The binder covers a largely helical surface of a bacterial histidine kinase. Leucine, isoleucine, valine and methionine side chains form a long hydrophobic strip, with charged residues along its edges and loops beside it. The starting design is a 66-residue minibinder with three helices.

Target sequence: MDQLANLGTLSAGIAHEIKNGLTAIKTFIELLMQKSEEKELAEVVARELTRINSMVSQMLRFGAPKPAAFASVRIHDVLEHSLRLLQHQITAKMISVKRDYKAVSHTVHGDEAQLQQVFMNLLFNALEAMSANGTLTIVTEITNDKSGARSLKIQIYDTGVGISTENLSRMFEPFFTTKKNGTGLGLAISQRIVHEHHGKIEVQSEIRKGSTFTILLPAI

Starting binder sequence: MISWKSIPKEEAKILFKDPRAAKHFKNVFELLKKLLEKNKDDKDPVVKSVKKELKSFRSFLSYELS

All structures here are models, and every effect on binding is predicted from them rather than measured. Each round mutates the running best, which begins as the starting design.

## Round 1: L15A/N39D/F57M

Grafting L15A/N39D/F57M onto the starting design greatly loosens its predicted grip. Beforehand, the binder's Leu15, Asn39 and Phe57 rest on target Met59, Leu32 and Ile25, respectively. The variant has no reliable pose. Lost hydrophobic bulk or a new charge beside a leucine could be responsible, but the mutations cannot be separated.

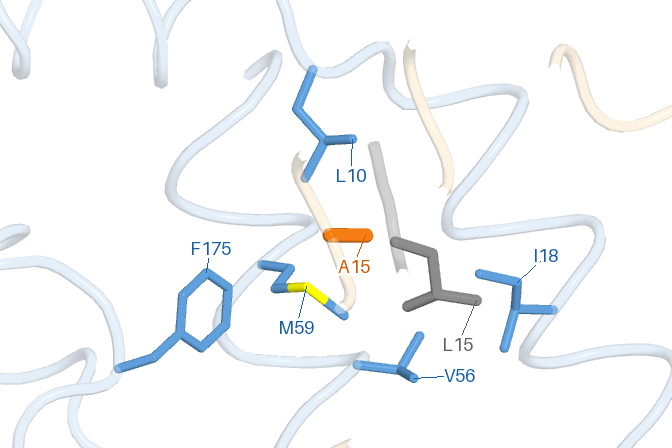
L15A near target Leu10, Ile18 and Met59, with the old side chain gray, the new one orange and target residues blue. The close-ups each come from a single predicted structure, whose polar contacts are dashed; a bond that most other predictions lack is treated as absent in the text.

## Round 2: W4Q/F25W/V28Y

Scoring W4Q/F25W/V28Y suggests much poorer binding. The binder's Trp4 originally spans target Ile18, Gly21, Leu22 and Ile25, while its Phe25 meets Ile52 and its Val28 meets Ile25 and Leu49. Removing a broad ring and enlarging two packed side chains could each spoil the fit, and the model cannot place the variant with confidence.

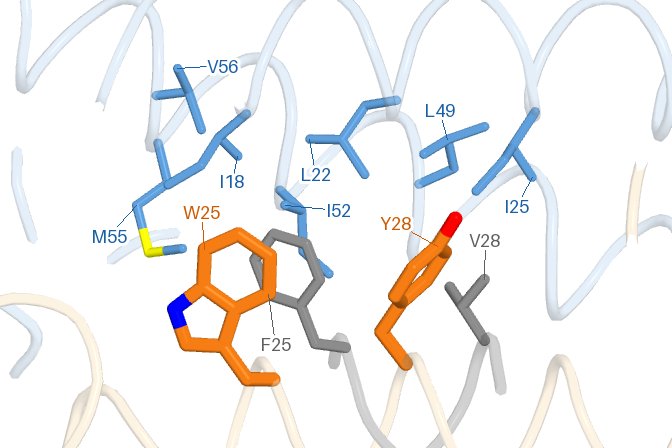
F25W and V28Y near target Ile25, Leu49 and Ile52.

## Round 3: F25L

The F25L variant is predicted to bind less strongly than the running best. Phe25, in the binder's second helix, lies against target Ile52, and leucine leaves the pose uncertain. Since both residues are hydrophobic, the ring's size or shape probably matters.

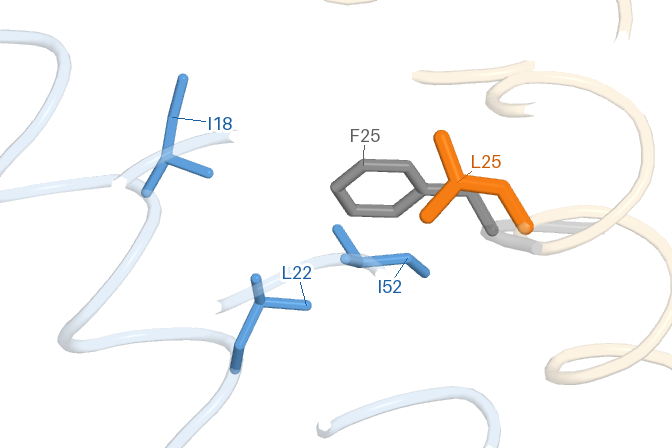
F25L near target Ile18, Leu22 and Ile52.

## Round 4: A21L

Adding A21L improves the modelled grip. In the second helix, alanine reaches only target Met55, whereas leucine also reaches Ile52, apparently filling spare hydrophobic space. The binder's Leu15 gains contact with target Leu10 and Ile18, although its Ile14 loses Leu10. A21L is carried forward.

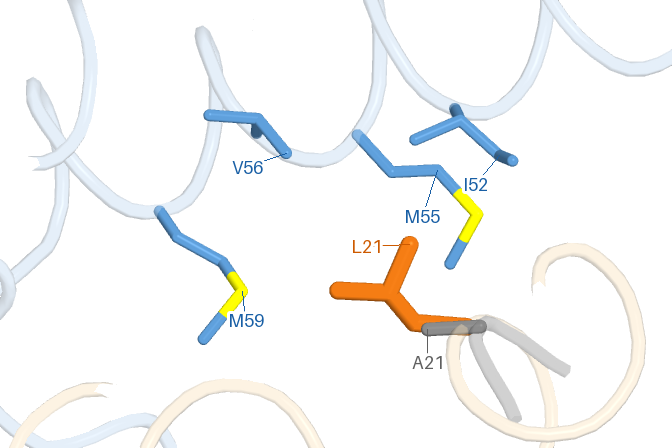
A21L among target Ile52, Met55, Val56 and Met59.

## Round 5: R20N

Scoring R20N suggests essentially unchanged binding. Binder Arg20 leans on target Met55, while the shorter asparagine only grazes Met55, Phe175 and Thr177. Neither arginine's reach nor its charge seems essential here. The running best keeps Arg20.

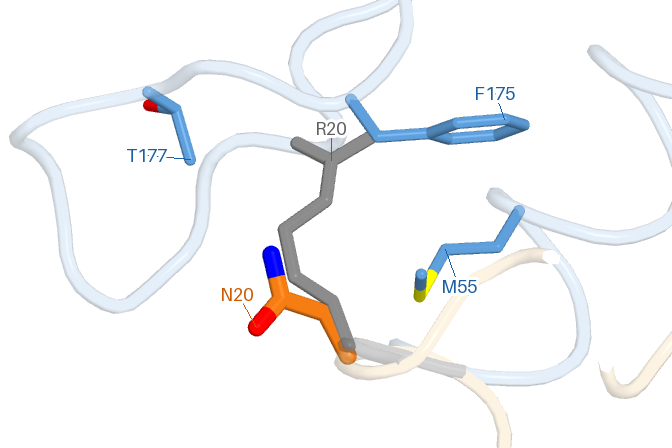
R20N near target Met55, Phe175 and Thr177.

## Round 6: L15Y

The L15Y variant is expected to bind far less strongly than the running best. Leu15, in the first helix, nestles against target Leu10, Ile18 and Met59. Tyrosine yields no dependable pose, perhaps because its rigid ring and polar hydroxyl suit this nonpolar recess poorly. Leucine stays.

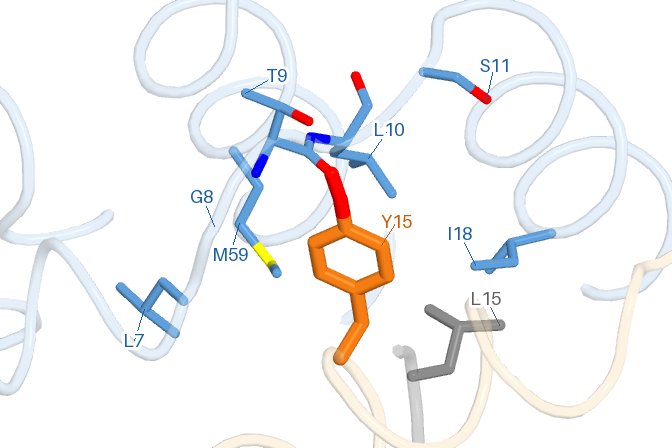
L15Y near target Leu10, Ile18 and Met59.

## Round 7: N27K

Grafting N27K onto the running best leaves its predicted grip about the same. Binder Asn27 already touches target Glu48, and lysine adds a salt bridge to it. Such pairs can gain little when water competes for both charges, which may be why nothing improves. The mutation is dropped.

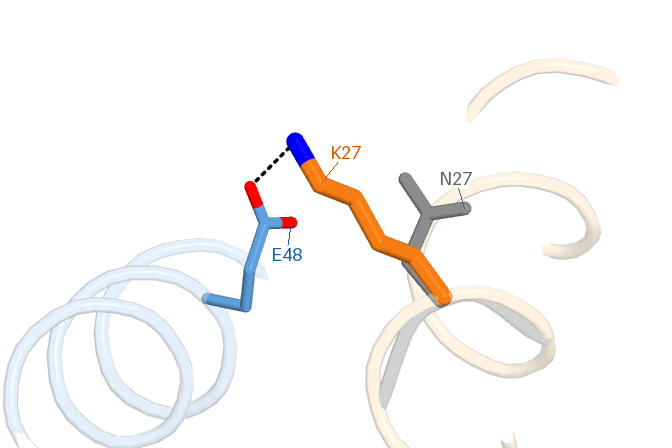
N27K beside target Glu48.

## Round 8: V46I

Scoring V46I suggests little change in binding. Val46, in the binder's third helix, contacts target Leu31 and Leu32. Isoleucine keeps these and extends to Lys35, so the extra carbon fits but seems to add little useful packing. Valine stays.

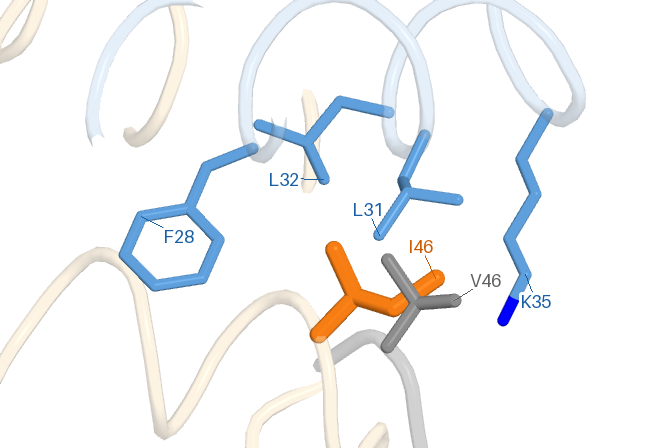
V46I near target Phe28, Leu31, Leu32 and Lys35.

## Round 9: P8T

The P8T variant is computed to bind about as strongly as the running best. Loop residue Pro8 touches target Ile14, while threonine makes no lasting contact. Elsewhere, binder Ser6 gains a hydrogen bond to target Glu17, and binder Trp4 loses target Ile25. These and other shifts may offset one another. Proline is retained.

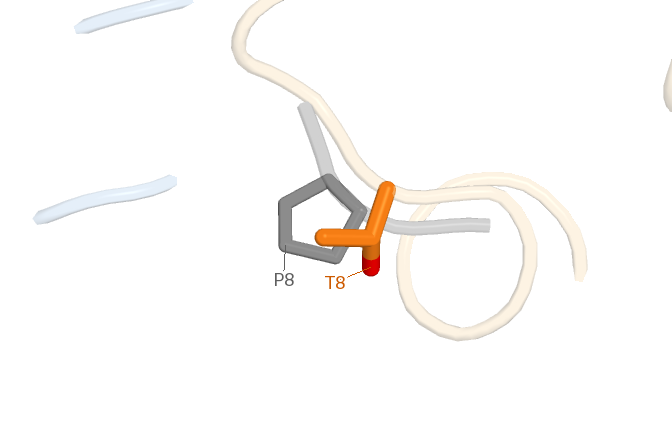
P8T, with no target residue close enough to be drawn.

## Round 10: H24I

Introducing H24I loosens the predicted grip. His24, in the second helix, hydrogen-bonds to target Glu48 while resting against Arg51 and Ile52. Isoleucine touches the same residues but cannot form that bond, suggesting that this partly charged patch needs a polar partner. Histidine stays.

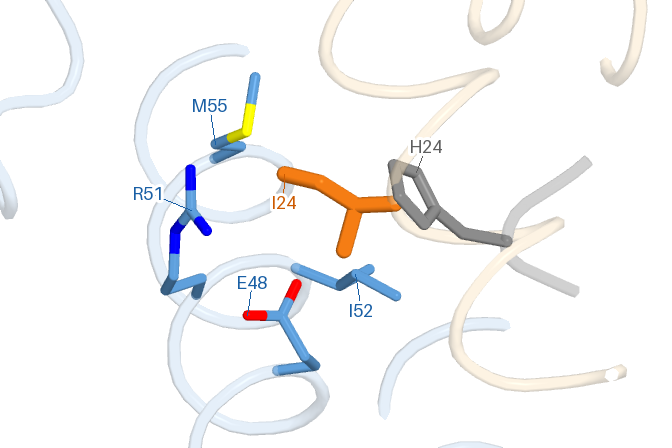
H24I near target Glu48, Arg51 and Ile52.

## Round 11: L31A

Scoring L31A suggests roughly unchanged binding. The binder's Leu31 covers target Leu41, Val44 and Val45, and alanine keeps only Val45. The contacts do not explain this tolerance, a reminder that hydrophobic contacts are not all equally valuable. The running best keeps leucine.

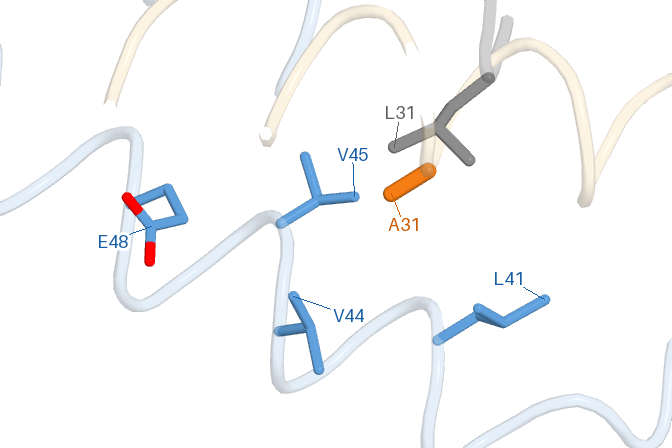
L31A near target Leu41, Val44 and Val45.

## Round 12: E11Q

The E11Q variant is predicted to bind more strongly than the running best. Glu11, in the first helix, touches target Leu10 and Ile14 and hydrogen-bonds to the backbone of Ser11. Glutamine preserves this and adds a bond to the backbone of target Thr9. Its neutral amide can both donate and accept hydrogen bonds, which probably suits this loop better than a carboxylate does. E11Q is carried forward.

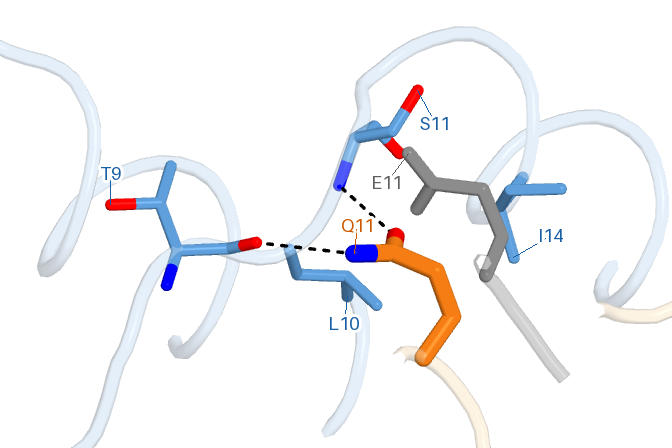
E11Q beside target Thr9, Leu10, Ser11 and Ile14.

## Round 13: F57Y

Grafting F57Y onto the running best tightens its modelled grip. By now Phe57, in the third helix, has no persistent contact with the target, whereas tyrosine settles against target Ile25. Restored packing is a plausible cause, since no hydrogen bond to the target appears for the hydroxyl. F57Y is kept.

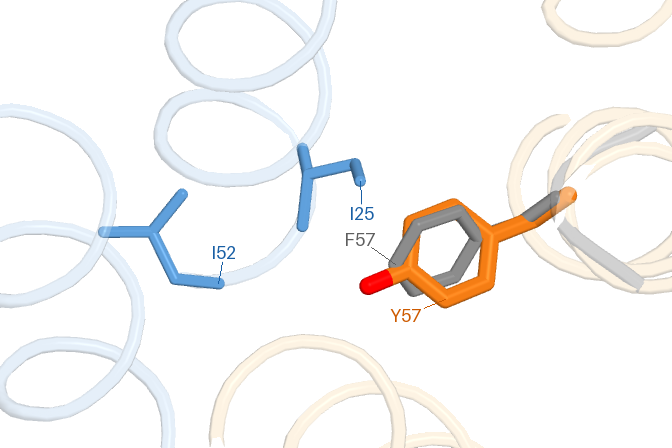
F57Y near target Ile25 and Ile52.

## Round 14: L21M/H24L/L35K

Scoring L21M/H24L/L35K suggests far poorer binding. In the running best, Leu21 fits against target Ile52, Met55 and Val56, His24 bonds to target Glu48, and Leu35 meets target Leu32 and Leu41. The variant's pose is unreliable. Losing histidine echoes round 10, but flexible methionine or a charge among leucines may also contribute. None is kept.

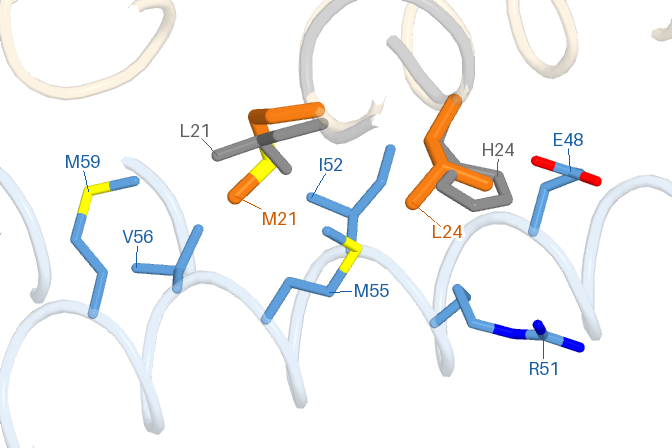
L21M and H24L near target Glu48, Ile52, Met55 and Val56.

## Round 15: I14K

The I14K variant is expected to bind less strongly than the running best. The binder's Ile14 lies on target Thr9 and Leu10. Lysine hydrogen-bonds to the side chain and backbone of Thr9 but gives up Leu10. The new bonds apparently fail to repay the lost hydrophobic packing, and isoleucine stays.

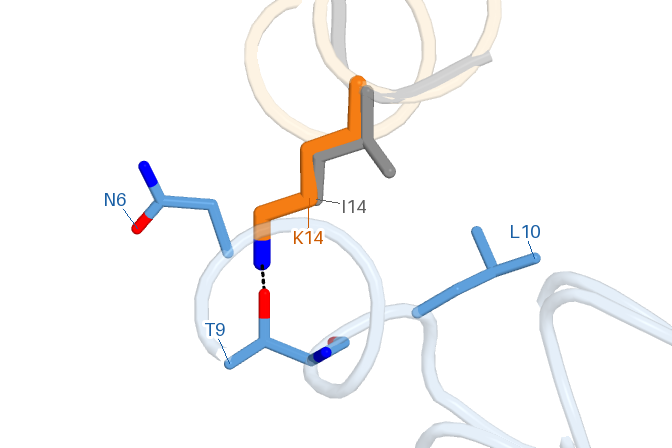
I14K near target Asn6, Thr9 and Leu10.

## Round 16: S6K/L35V/V50L

Adding S6K/L35V/V50L improves the predicted grip. Binder Ser6 only brushes target Glu17, and lysine finds no stable partner. At position 35, valine keeps target Leu41 and trades Leu32 for Ile29. At position 50, leucine touches target Phe28, as valine did. Better hydrophobic fit is possible, but no single mutation can be credited. All three are carried forward.

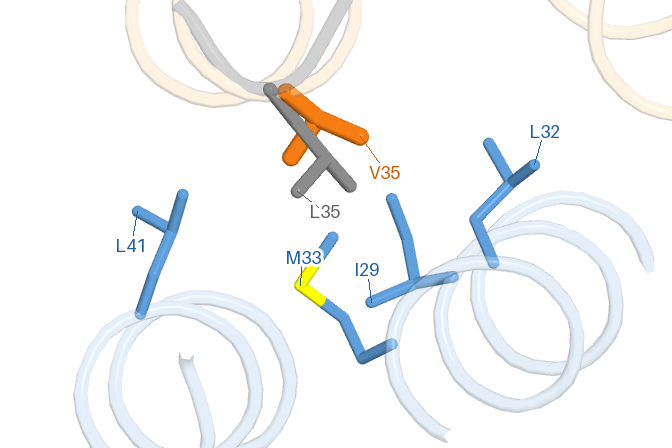
L35V near target Ile29, Leu32 and Leu41.

## Round 17: L15F/D18E/L21I

Scoring L15F/D18E/L21I suggests much weaker binding. Phenylalanine adds target Val56 and Met59 to Leu15's contacts, and glutamate rests on target Phe175, which Asp18 only skimmed. Isoleucine, however, abandons Leu21's site on target Ile52, Met55 and Val56 for Met59 and Phe175. Crowding at position 15 or altered branching at 21 could be at fault. The set is discarded.

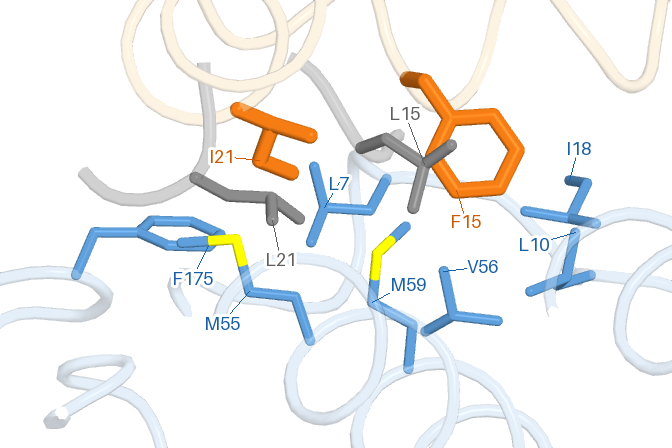
L15F and L21I near target Leu10, Ile18, Val56, Met59 and Phe175.

## Round 18: Q11Y

The Q11Y variant is predicted to bind less strongly than the running best. Tyrosine touches target Leu7, Leu10 and Ile14 but forfeits glutamine's backbone bonds to Thr9 and Ser11. The binder's Ile14 also loses target Gly8, Thr9 and Leu10, suggesting that the ring disrupts the fit along this loop. Glutamine stays.

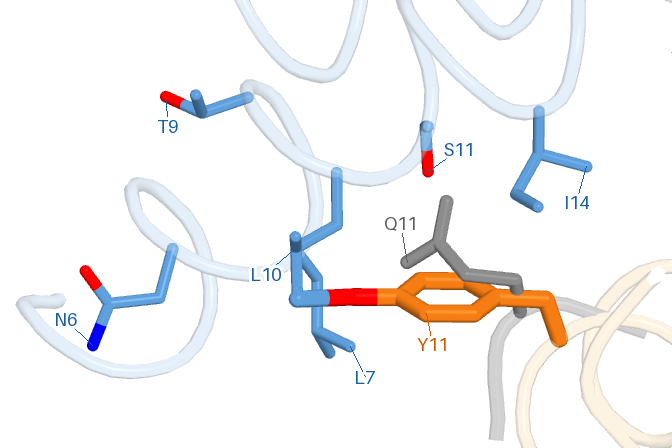
Q11Y near target Leu7, Thr9, Leu10 and Ser11.

## What the target wants

The best design overall carries S6K/E11Q/A21L/L35V/V50L/F57Y. It has a confidently modelled interface and is predicted to bind far better than the starting design.

Final binder sequence: MISWKKIPKEQAKILFKDPRLAKHFKNVFELLKKVLEKNKDDKDPVVKSLKKELKSYRSFLSYELS

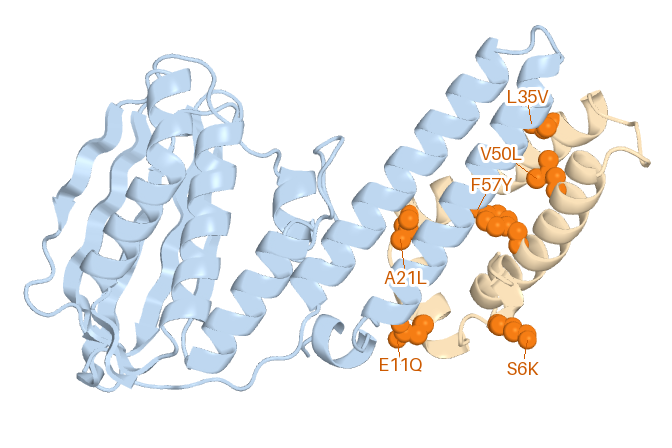
The final complex, with the target pale blue, the binder pale orange and side chains that differ from the start as orange spheres.

The predictions favor closely fitted hydrophobic side chains along the target's strip. On the binder, that means leucine at 21 against target Ile52, Met55 and Val56, phenylalanine at 25 against Ile52, leucine at 15 against Leu10 and Ile18, and tyrosine at 57 against Ile25. Binder Ile14 supplies nonpolar packing on the target's Gly8 to Leu10 loop. Binder Trp4, Val28, Val35 and Leu50 extend the hydrophobic coverage, though none is tested alone.

The predictions also favor two well-placed polar residues: glutamine at 11 for the backbone of target Thr9 and Ser11, and histidine at 24 for target Glu48. Binder positions 8, 20, 27, 31 and 46 tolerate the substitutions tried, without gain.

The changes to avoid, on this computed evidence, are trading those hydrogen bonds for bulk, putting an aromatic ring at 15, shrinking Phe25 and placing lysine at 14. An added salt bridge or contact does not by itself mean better predicted binding.